Researcher: The target is a putative NAD(P)H nitroreductase from Zymomonas mobilis. Its site is a patch of helices and loops with both charged and nonpolar residues, and the binder is a nanobody.

The target sequence is: MLNDYSTAKKLLATRRSGKASQLEAPGPSETDLLWILEIAMRVPDHGKLAPWRFFIVGKKERSALNALFEAALKAEKPNADKKNYEKMNKLAHSAPCLVVVLAKVDKKSSVPIFEQHLSAGAACMNLLLAAHSLGFVGNWLTGWAAFSPTVIKSFGGEEGDLIAGFIFLGTEEKDIEERKRPDVKDIVHKWKSKNKE

The starting nanobody is: QVQLVESGGGLVQAGGSLRLSCAASGFTLKKFAAYWYRQAPGKEREWVAAISGSGRNTRYADSVKGRFTISRDNAKNTVYLQMNSLKPEDTAVYYCNVQRVRRFGEEYEYWGQGTQVTVSA

The two are predicted to dock like this:
């Protein structure tokens, strides 16, 4: 059974993302969403920098988000066609809940920016796990919008910052199918040193 | 002529039960998530319960868990709230709300007018 959240072990073994465009209401309540975000912060964080910011894009703000995506397309993709705009409109309006995760780096820290980005990615994954633990289903997307300077700036990003993800949450009304996983022998390796004397 | 109409409210003694109904007309409720909210005098409206379009997923506010049950009958285009073990603090106007995920700028949210529930000590 996929998305079995009865125990931590079963959740970790069976978690399967939904598709943002297919996530339906209900989304998390305000109380549940705040709990999810508190849990999302429980990740490795070298130097205690907290290099992540969560932006809840409310239902009333989705039209403004679409306008932001359109402005970014006009500024950055002059050859964008009708399908590009429709895809962004669909993204802006998908799912009953959207959290945008900004990787907010501290360039003055001795902690490498790479590790700060890894911490933000961990927060995105933990956000998904927290939501799934309550019976919601999530989808973590990026795409060109996550790398757009226009979009990043609108979420308070400066040079060096990135959107780590658009995290969509909701209810999956249809059964989710398992996907094929990589073969363990192709992914898991025993490391052996070359120093033999 | 889209309408949501709540019914089943009234006066009841503490410990009693009521069943609220929310009937939809002018649209098919099947694809909408449904919610119950309540608002006591001088208080902000608060969420009480939610049910997915299929009815397979239900959720409750902590204050009502174990006492209230949300359900739906899509063939009758109706959502229900069974309220048991009622307390004076459950006194409020109860509102039915239905929502479908917004697509391409379209709005898919409707509210009922509310039904009064009064629980006497």
């Amino acid at each position: 059974m996929l998305n079995d959240y009865s125990t931590a072990k079963k959740l970790l073994a069976t978690r399967r993302s939904g598709k943002a465009s297919q996530l339906e209401a209900p989304g998390p309540s305000e109380t549940d969403l705040l709990w999810i975000l508190e849990i999302a912060m429980r990740v490795p964080d070298h130097g205690k920098l907290a290099p992540w910011r969560f932006f809840i894009v409310g239902k009333k703000e989705r039209s403004a988000l679409n306008a932001l995506f359109e402005a970014a397309l006009k500024a950055e993709k002059p050859n964008a066609d009708k399908k590009n705009y429709e895809k962004m409109n669909k993204l802006a309006h998908s799912a009953p809940c959207l959290v945008v995760v900004l990787a907010k780096v501290d360039k003055k820290s001795s902690v490498p920016i790479f590790e700060q980005h890894l911490s933000a990615g961990a927060a995105c994954m933990n956000l998904l796990l927290a939501a799934h633990s309550l019976g919601f289903v999530g989808n973590w997307l990026t795409g060109w919008a996550a790398f757009s300077p226009t979009v990043i700036k609108s979420f308070g990003g400066e040079e060096g910052d990135l959107i780590a993800g658009f995290i969509f949450l909701g209810t999956e009304e249809k059964d989710i199918e398992e996907r094929k996983r990589p073969d363990v022998k192709d992914i898991v390796h025993k490391w052996k040193s070359k120093n033999k004397e | 002529q889209v309408q949501l109409v709540e019914s089943g409210g009234g006066l009841v003694q503490a410990g009693g039960s009521l069943r609220l109904s929310c009937a939809a007309s002018g649209f098919t409720l099947k694809k909408f998530a449904a919610y119950w909210y309540r608002q006591a005098p001088g208080k902000e409206r608060e969420w009480v319960a939610a049910i997915s379009g299929s009815g397979r997923n239900t959720r409750y506010a902590d204050s009502v868990k174990g006492r209230f049950t949300i359900s739906r009958d899509n063939a009758k285009n109706t959502v229900y709230l069974q309220m048991n073990s009622l307390k004076p603090e459950d006194t409020a106007v109860y509102y039915c709300n239905v929502q479908r995920v917004r697509r391409f700028g379209e709005e898919y949210e409707y509210w009922g007018q509310g039904t009064q529930v009064t629980v006497s000590a």

How do they meet?

Modeller: The structures and binding effects here are all computed, not measured. Numbering runs sequentially along each chain, without an antibody scheme. The nanobody's CDR1 and CDR2 loops lie against target Ala25 and Pro26, and CDR2 also reaches target Phe136, Glu173 and Asp175. CDR3 covers the target's surface around Asn89 to Pro96. Each variant is compared with the baseline, the best design so far.

Researcher: What does Phe104Gly in CDR3 do?

Modeller: It is predicted to diminish binding sharply. Phe104 rests against target Asn89 and Lys90, and the variant has no reliable docked position. In this starting loop, losing the ring may remove support that nothing replaces.

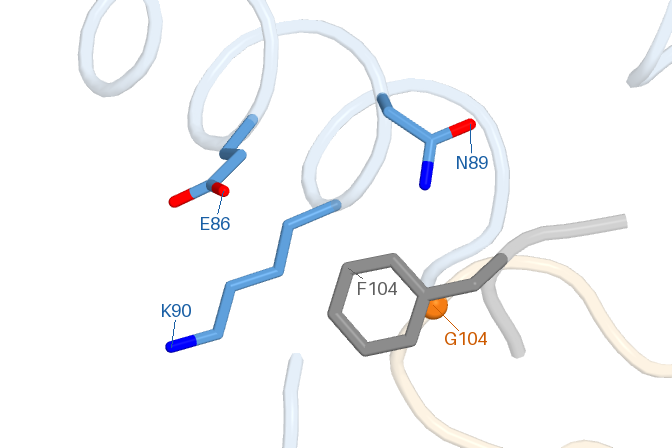
Phe104Gly is shown with the old side chain in gray, the new residue in orange, and target Glu86, Asn89 and Lys90 in blue. The close-ups each come from a single predicted structure, whose polar contacts are dashed; only those that persist from model to model count as bonds in the text.

Researcher: And Arg102Ser, in the same loop?

Modeller: Predicted binding is greatly diminished. Arg102 hydrogen-bonds to target Ser63 and lies against target His93, whereas with serine the nanobody cannot be placed with confidence. Serine may be too small here, though this mutation changes size and charge together.

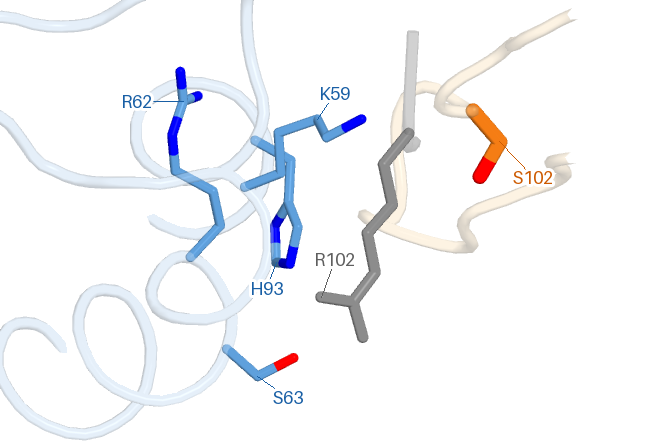
Arg102Ser is shown with target Lys59, Arg62, Ser63 and His93.

Researcher: How does Arg59Ser in CDR2 fare?

Modeller: It is predicted to diminish binding. The binder's Arg59 forms a salt bridge with target Asp32, hydrogen-bonds to the backbone of target Leu134 and leans on target Phe136. The variant's pose is uncertain, and serine is probably too short to reach those partners.

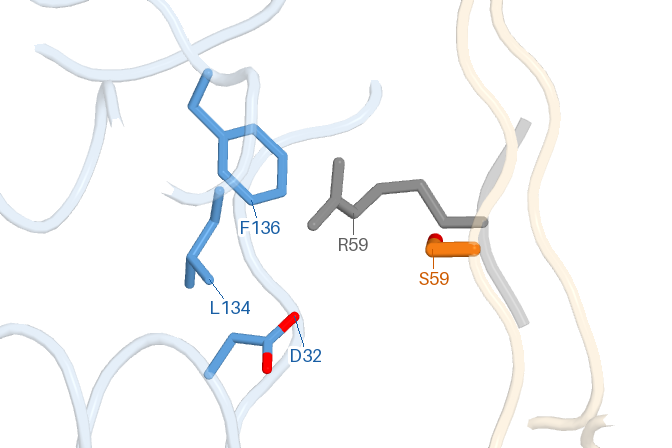
Arg59Ser appears beside target Asp32, Leu134 and Phe136.

Researcher: What about Gly105Lys in CDR3?

Modeller: This is predicted to boost binding, and it becomes the baseline. Gly105 only grazes target Asn89 and His93, while the lysine finds no lasting partner. The hydrogen bond from binder Arg102 to target Ser63 also disappears. The contacts do not explain the gain.

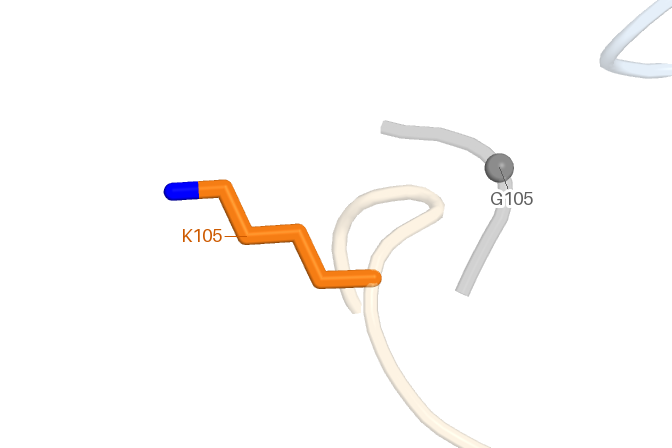
Gly105Lys is shown with the old binder laid onto the new pose.

Researcher: What happens with Ser52Arg in CDR2?

Modeller: Binding is predicted to diminish greatly. Ser52 hydrogen-bonds to target Glu173, and the arginine variant has no dependable pose. Although a positive charge might seem suited to that glutamate, such a long side chain probably lacks room.

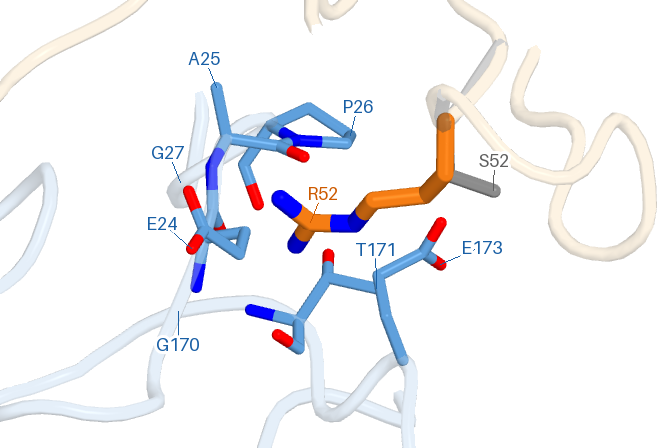
Ser52Arg is laid onto the earlier pose, near target Pro26, Thr171 and Glu173.

Researcher: How about Arg59Trp/Glu106Pro, changing CDR2 and CDR3 together?

Modeller: The pair is predicted to boost binding and is carried forward. Trp59 keeps arginine's contacts with target Phe136 and the Leu134 backbone, and its broad ring also meets target Pro26 and Thr171. Pro106 settles against target His93, where glutamate has no stable contact.

Elsewhere, binder Trp47 gains contact with target Ser29, and binder Phe104 with target Glu86 and, through a backbone hydrogen bond, Asn89. Binder Ser52 and Asn57 lose hydrogen bonds to target Glu173. Broader packing and a stiffer CDR3 may both help, but neither mutation can be credited alone.

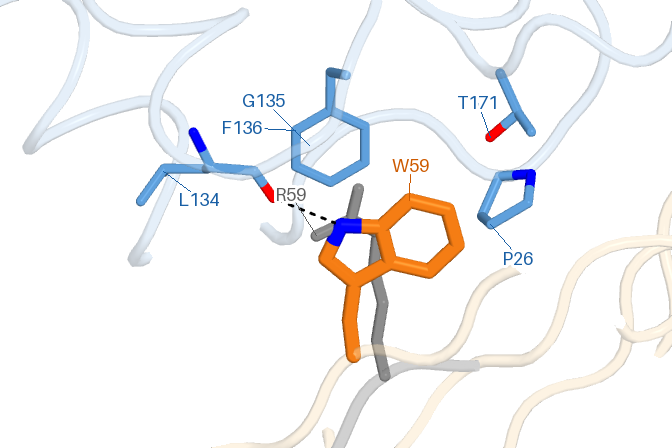
Arg59Trp is shown with target Pro26, Leu134, Gly135, Phe136 and Thr171.

Researcher: What does Arg56Gly in CDR2 do?

Modeller: It diminishes predicted binding. Arg56 makes a salt bridge with target Asp175 and a hydrogen bond to the backbone of target Glu173. Glycine keeps neither, suggesting that this acidic loop favors a long, positive side chain.

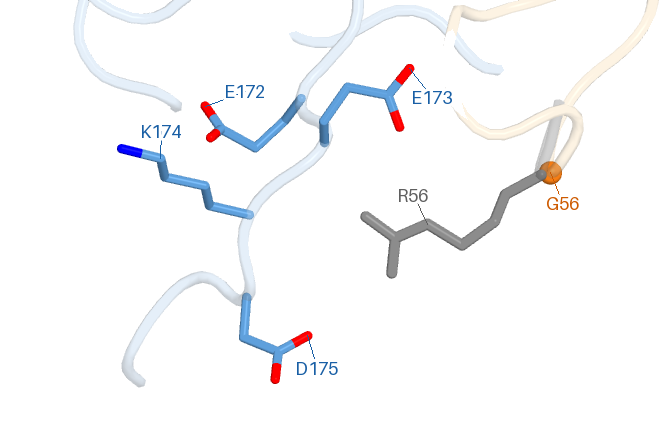
Arg56Gly appears beside target Glu172, Glu173, Lys174 and Asp175.

Researcher: And Arg56Tyr/Lys105Pro/Pro106Tyr, across CDR2 and CDR3?

Modeller: Together they are predicted to diminish binding severely. Tyr56 gives up arginine's bonds to the acidic loop and merely brushes target Met1. Neither new CDR3 residue holds onto the target, so Pro106's packing against target His93 goes. Binder Asn57 gains a hydrogen bond to target Tyr5, but binder Trp59 and Val101 lose target Thr171 and Ala95, respectively. The damage cannot be assigned to one mutation.

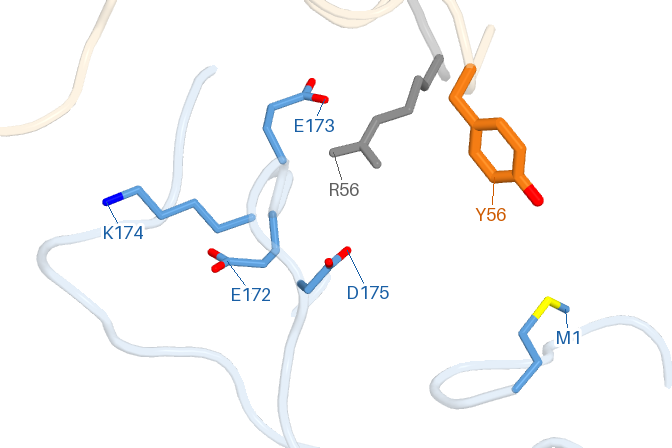
Arg56Tyr is shown with target Met1 and Glu172 through Asp175.

Researcher: What is the effect of Ala50Glu in CDR2?

Modeller: Modelled binding is strongly diminished. Ala50's methyl group sits against target Pro26, and with glutamate no trustworthy pose emerges. A larger, charged group is likely hard to bury against that nonpolar ring.

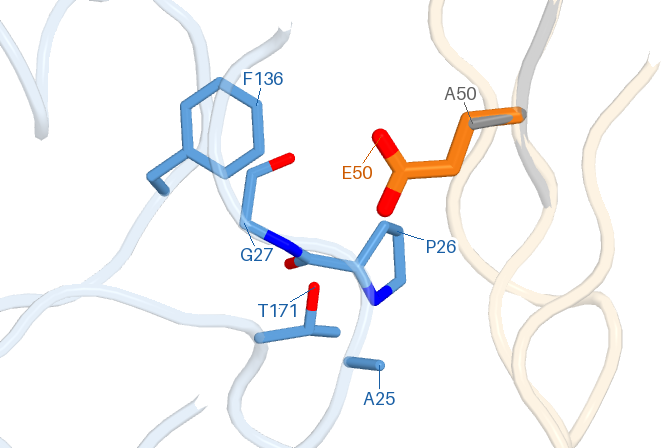
Ala50Glu is laid onto the earlier pose, near target Pro26, Phe136 and Thr171.

Researcher: How does Asn57Tyr/Arg103Ser/Phe104Gly, in CDR2 and CDR3, compare?

Modeller: It is predicted to boost binding, and all three mutations enter the baseline. Tyr57 rests on target Thr171, which asparagine hardly reaches. Arg103 sits near the like charge of target Lys90, whereas Ser103 fits against target Ser21 and hydrogen-bonds to target Ser94. Gly104 sheds the ring's packing, keeps the backbone hydrogen bond to target Asn89 and adds one to the backbone of target His93. Binder Pro106 loosens from that histidine.

Phe104Gly alone is very damaging in the starting design, so context seems to matter. Perhaps serine relieves repulsion and anchors the loop, letting glycine draw close, but the contributions are not isolated.

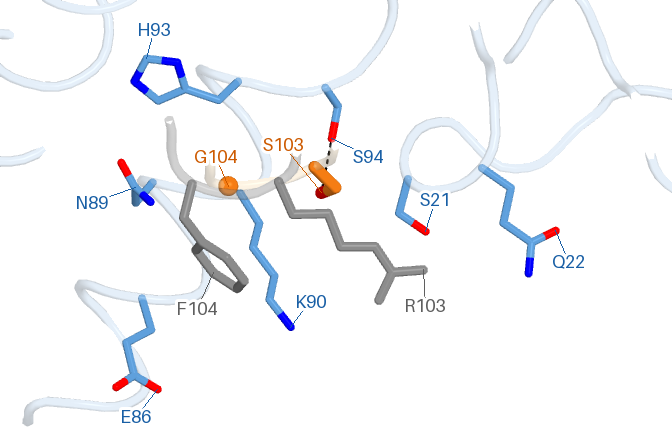
Phe104Gly and Arg103Ser appear with target Ser21, Asn89, Lys90, His93 and Ser94.

Researcher: What about Gln99Leu in CDR3?

Modeller: Predicted binding is essentially unchanged, so the baseline keeps glutamine. Gln99 skims target Ala25 and Lys59. Leucine makes fuller contact with that alanine, apparently without a net benefit.

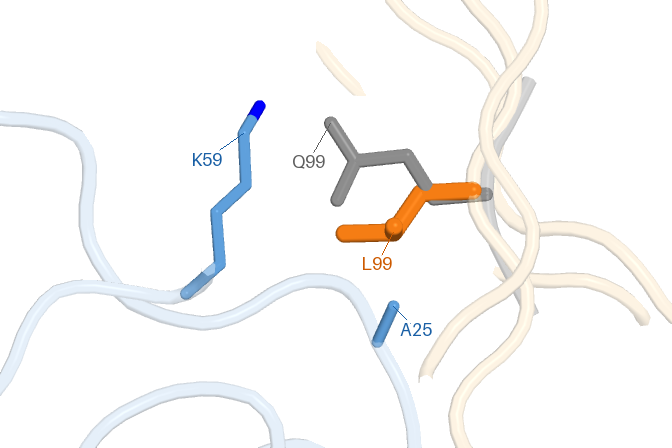
Gln99Leu is shown with target Ala25 and Lys59.

Researcher: And Pro106Leu, further along CDR3?

Modeller: That is predicted to diminish binding greatly. Proline now touches target His93 only lightly, and leucine has no consistent contact. Yet binder Trp59, Val101 and Ser103 lose their packing with target Thr171, Ala95 and Ser21, respectively. Proline's constrained backbone may hold the loop in a shape that seats other residues.

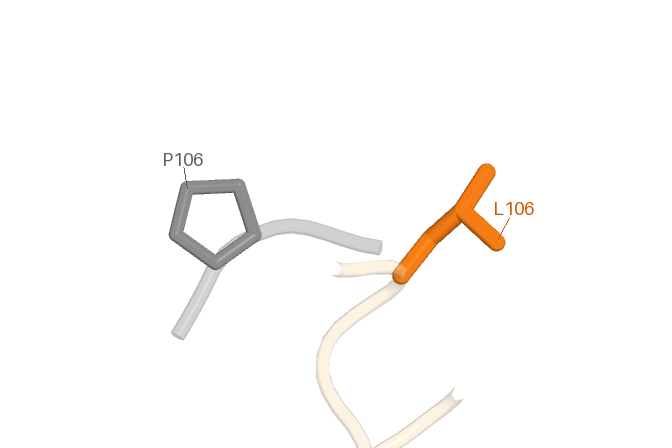
Pro106Leu is shown with the old binder laid onto the new pose.

Researcher: What does Ile51Phe in CDR2 do?

Modeller: Binding is predicted to diminish sharply. Both residues make only glancing contact with target Pro26, so the contacts offer no explanation. The larger ring might disturb the nanobody's own packing beneath CDR2.

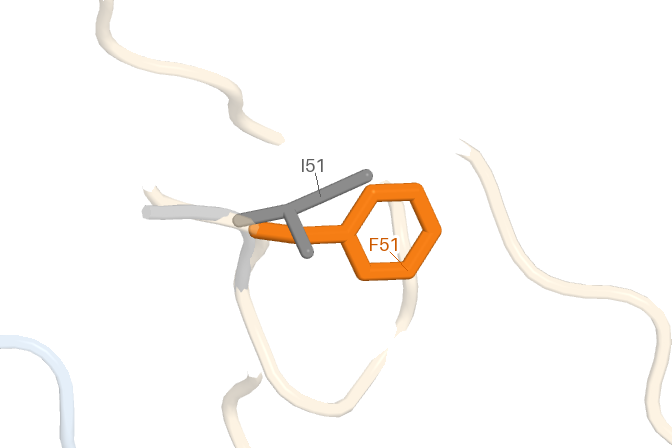
Ile51Phe is shown with no target residue near enough to draw.

Researcher: How does Pro106Gln in CDR3 fare?

Modeller: It is predicted to diminish binding. Glutamine loses proline's light touch on target His93, and binder Gly104 loses its backbone hydrogen bonds to target Asn89 and His93. As with leuc­ine, the effects spread beyond the mutated position, which supports a shaping role for proline.

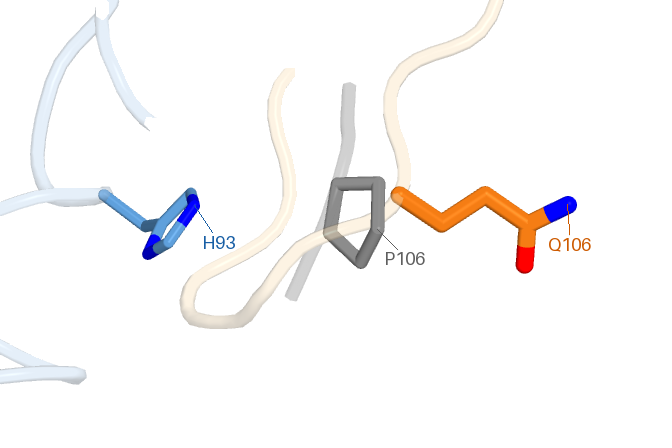
Pro106Gln appears beside target His93.

Researcher: What about Trp59Arg/Ser103Arg/Gly104Phe, restoring those starting residues?

Modeller: The combination diminishes predicted binding. Binder Arg59 regains its salt bridge with target Asp32 but lacks tryptophan's packing against target Pro26, Gly135 and Thr171. Arg103 trades serine's contacts for a place near the positive target Lys90. Phe104 recovers its ring packing but loses the backbone bond to target His93. The restored contacts seem not to repay the combined losses.

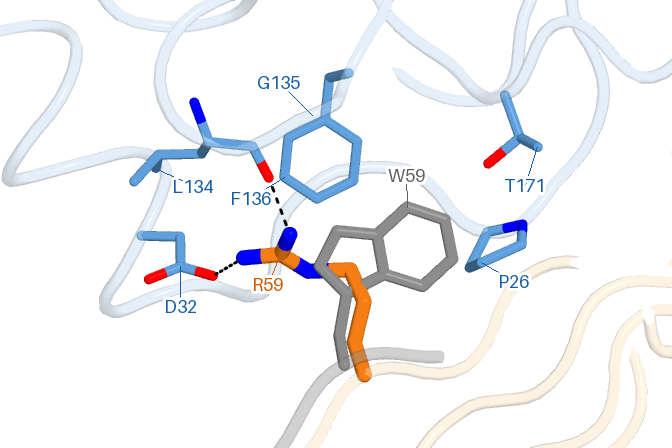
Trp59Arg is shown with target Pro26, Asp32, Leu134, Gly135, Phe136 and Thr171.

Researcher: What happens with Arg102Leu in CDR3?

Modeller: Binding is predicted to stay about level, and arginine is retained. Either side chain just grazes target His93, so the positive charge appears dispensable here. Serine's poor result could reflect a need for bulk, or the different loop of the starting design.

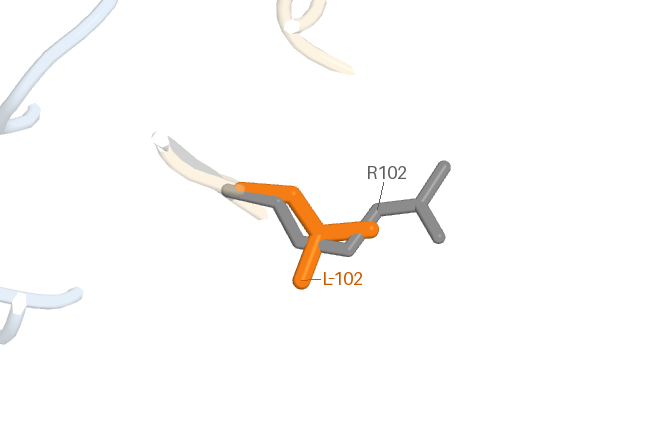
Arg102Leu is shown with no target residue near enough to draw.

Researcher: And Tyr35Leu in CDR1?

Modeller: It is predicted to boost binding and joins the baseline. Tyr35 lies against target Pro26, while leucine makes no persistent target contact. The contacts leave the gain unexplained, although a smaller side chain might let its neighbors settle better.

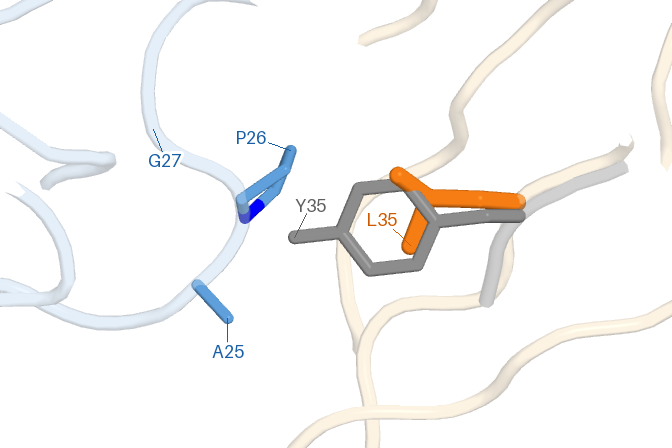
Tyr35Leu appears with target Ala25, Pro26 and Gly27.

Researcher: What does Ser52Arg/Ser54Phe in CDR2 do?

Modeller: The pair is predicted to diminish binding severely. Ser52 sits at the edge of contact with target Pro26, Thr171 and Glu173, and Ser54 hydrogen-bonds to that glutamate through both backbone and side chain. The variant cannot be docked reliably. Crowding and the lost Ser54 hydroxyl are plausible causes, but Ser52Arg is very damaging alone in an earlier baseline, so phenylalanine's share is unknown.

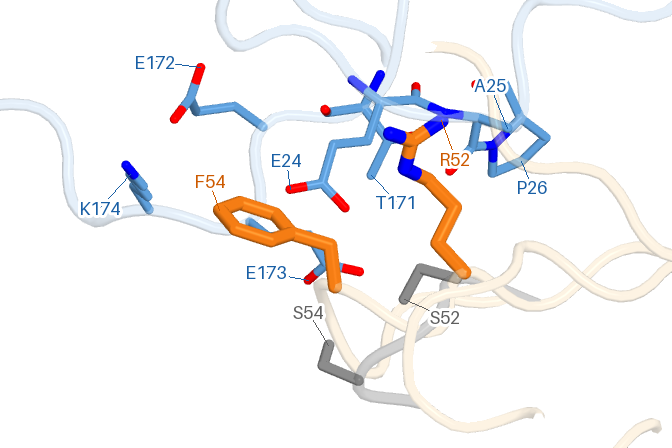
Ser52Arg/Ser54Phe is laid onto the earlier pose, near target Pro26, Thr171 and Glu173.

Researcher: Which design is best overall?

Modeller: The one carrying Tyr35Leu/Asn57Tyr/Arg59Trp/Arg103Ser/Phe104Gly/Gly105Lys/Glu106Pro. Together these mutations are predicted to boost binding greatly over the start, and the interface is modelled with confidence.

Its sequence is: QVQLVESGGGLVQAGGSLRLSCAASGFTLKKFAALWYRQAPGKEREWVAAISGSGRYTWYADSVKGRFTISRDNAKNTVYLQMNSLKPEDTAVYYCNVQRVRSGKPEYEYWGQGTQVTVSA

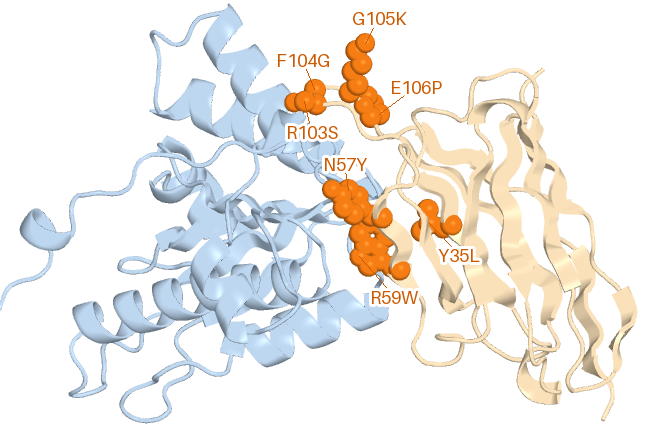
The final complex shows the target in pale blue, the binder in pale orange, and side chains that differ from the start as orange spheres.

Researcher: So what does this target want from a binder?

Modeller: Around target Ala25, Pro26, Phe136 and Thr171, the predictions favor close packing by small and aromatic residues. Binder Ala33 and Ala50 supply the small side chains, and Tyr57 and Trp59 the rings, with Trp59 also bonding to the target's Leu134 backbone. Leucine is preferred to tyrosine at binder position 35. The acidic loop bearing target Glu173 and Asp175 suits hydrogen bonds from binder Gly53 and Ser54 and the positive charge of Arg56.

In CDR3, the favored arrangement puts nonpolar Val101 on target Ala95 and Pro96, small, polar Ser103 by target Ser21 and Ser94, and the Gly104 backbone against target Asn89 and His93. Lys105 and Pro106 are favored despite little direct contact. Binder Glu107 and Glu109 pair with target Lys59, and framework Trp47 rests on target Ser29, though no variant tests these three. The gains at binder positions 57, 59, 103 and 104 come in combinations, so those residues are best kept with their companion mutations.

The predictions argue against bulky or charged replacements at binder positions 50 to 52, removing Arg56, and replacing Pro106. Judging from the starting design, they also disfavor serine at binder position 59 or 102, and glycine at 104 without the mutations that accompany it.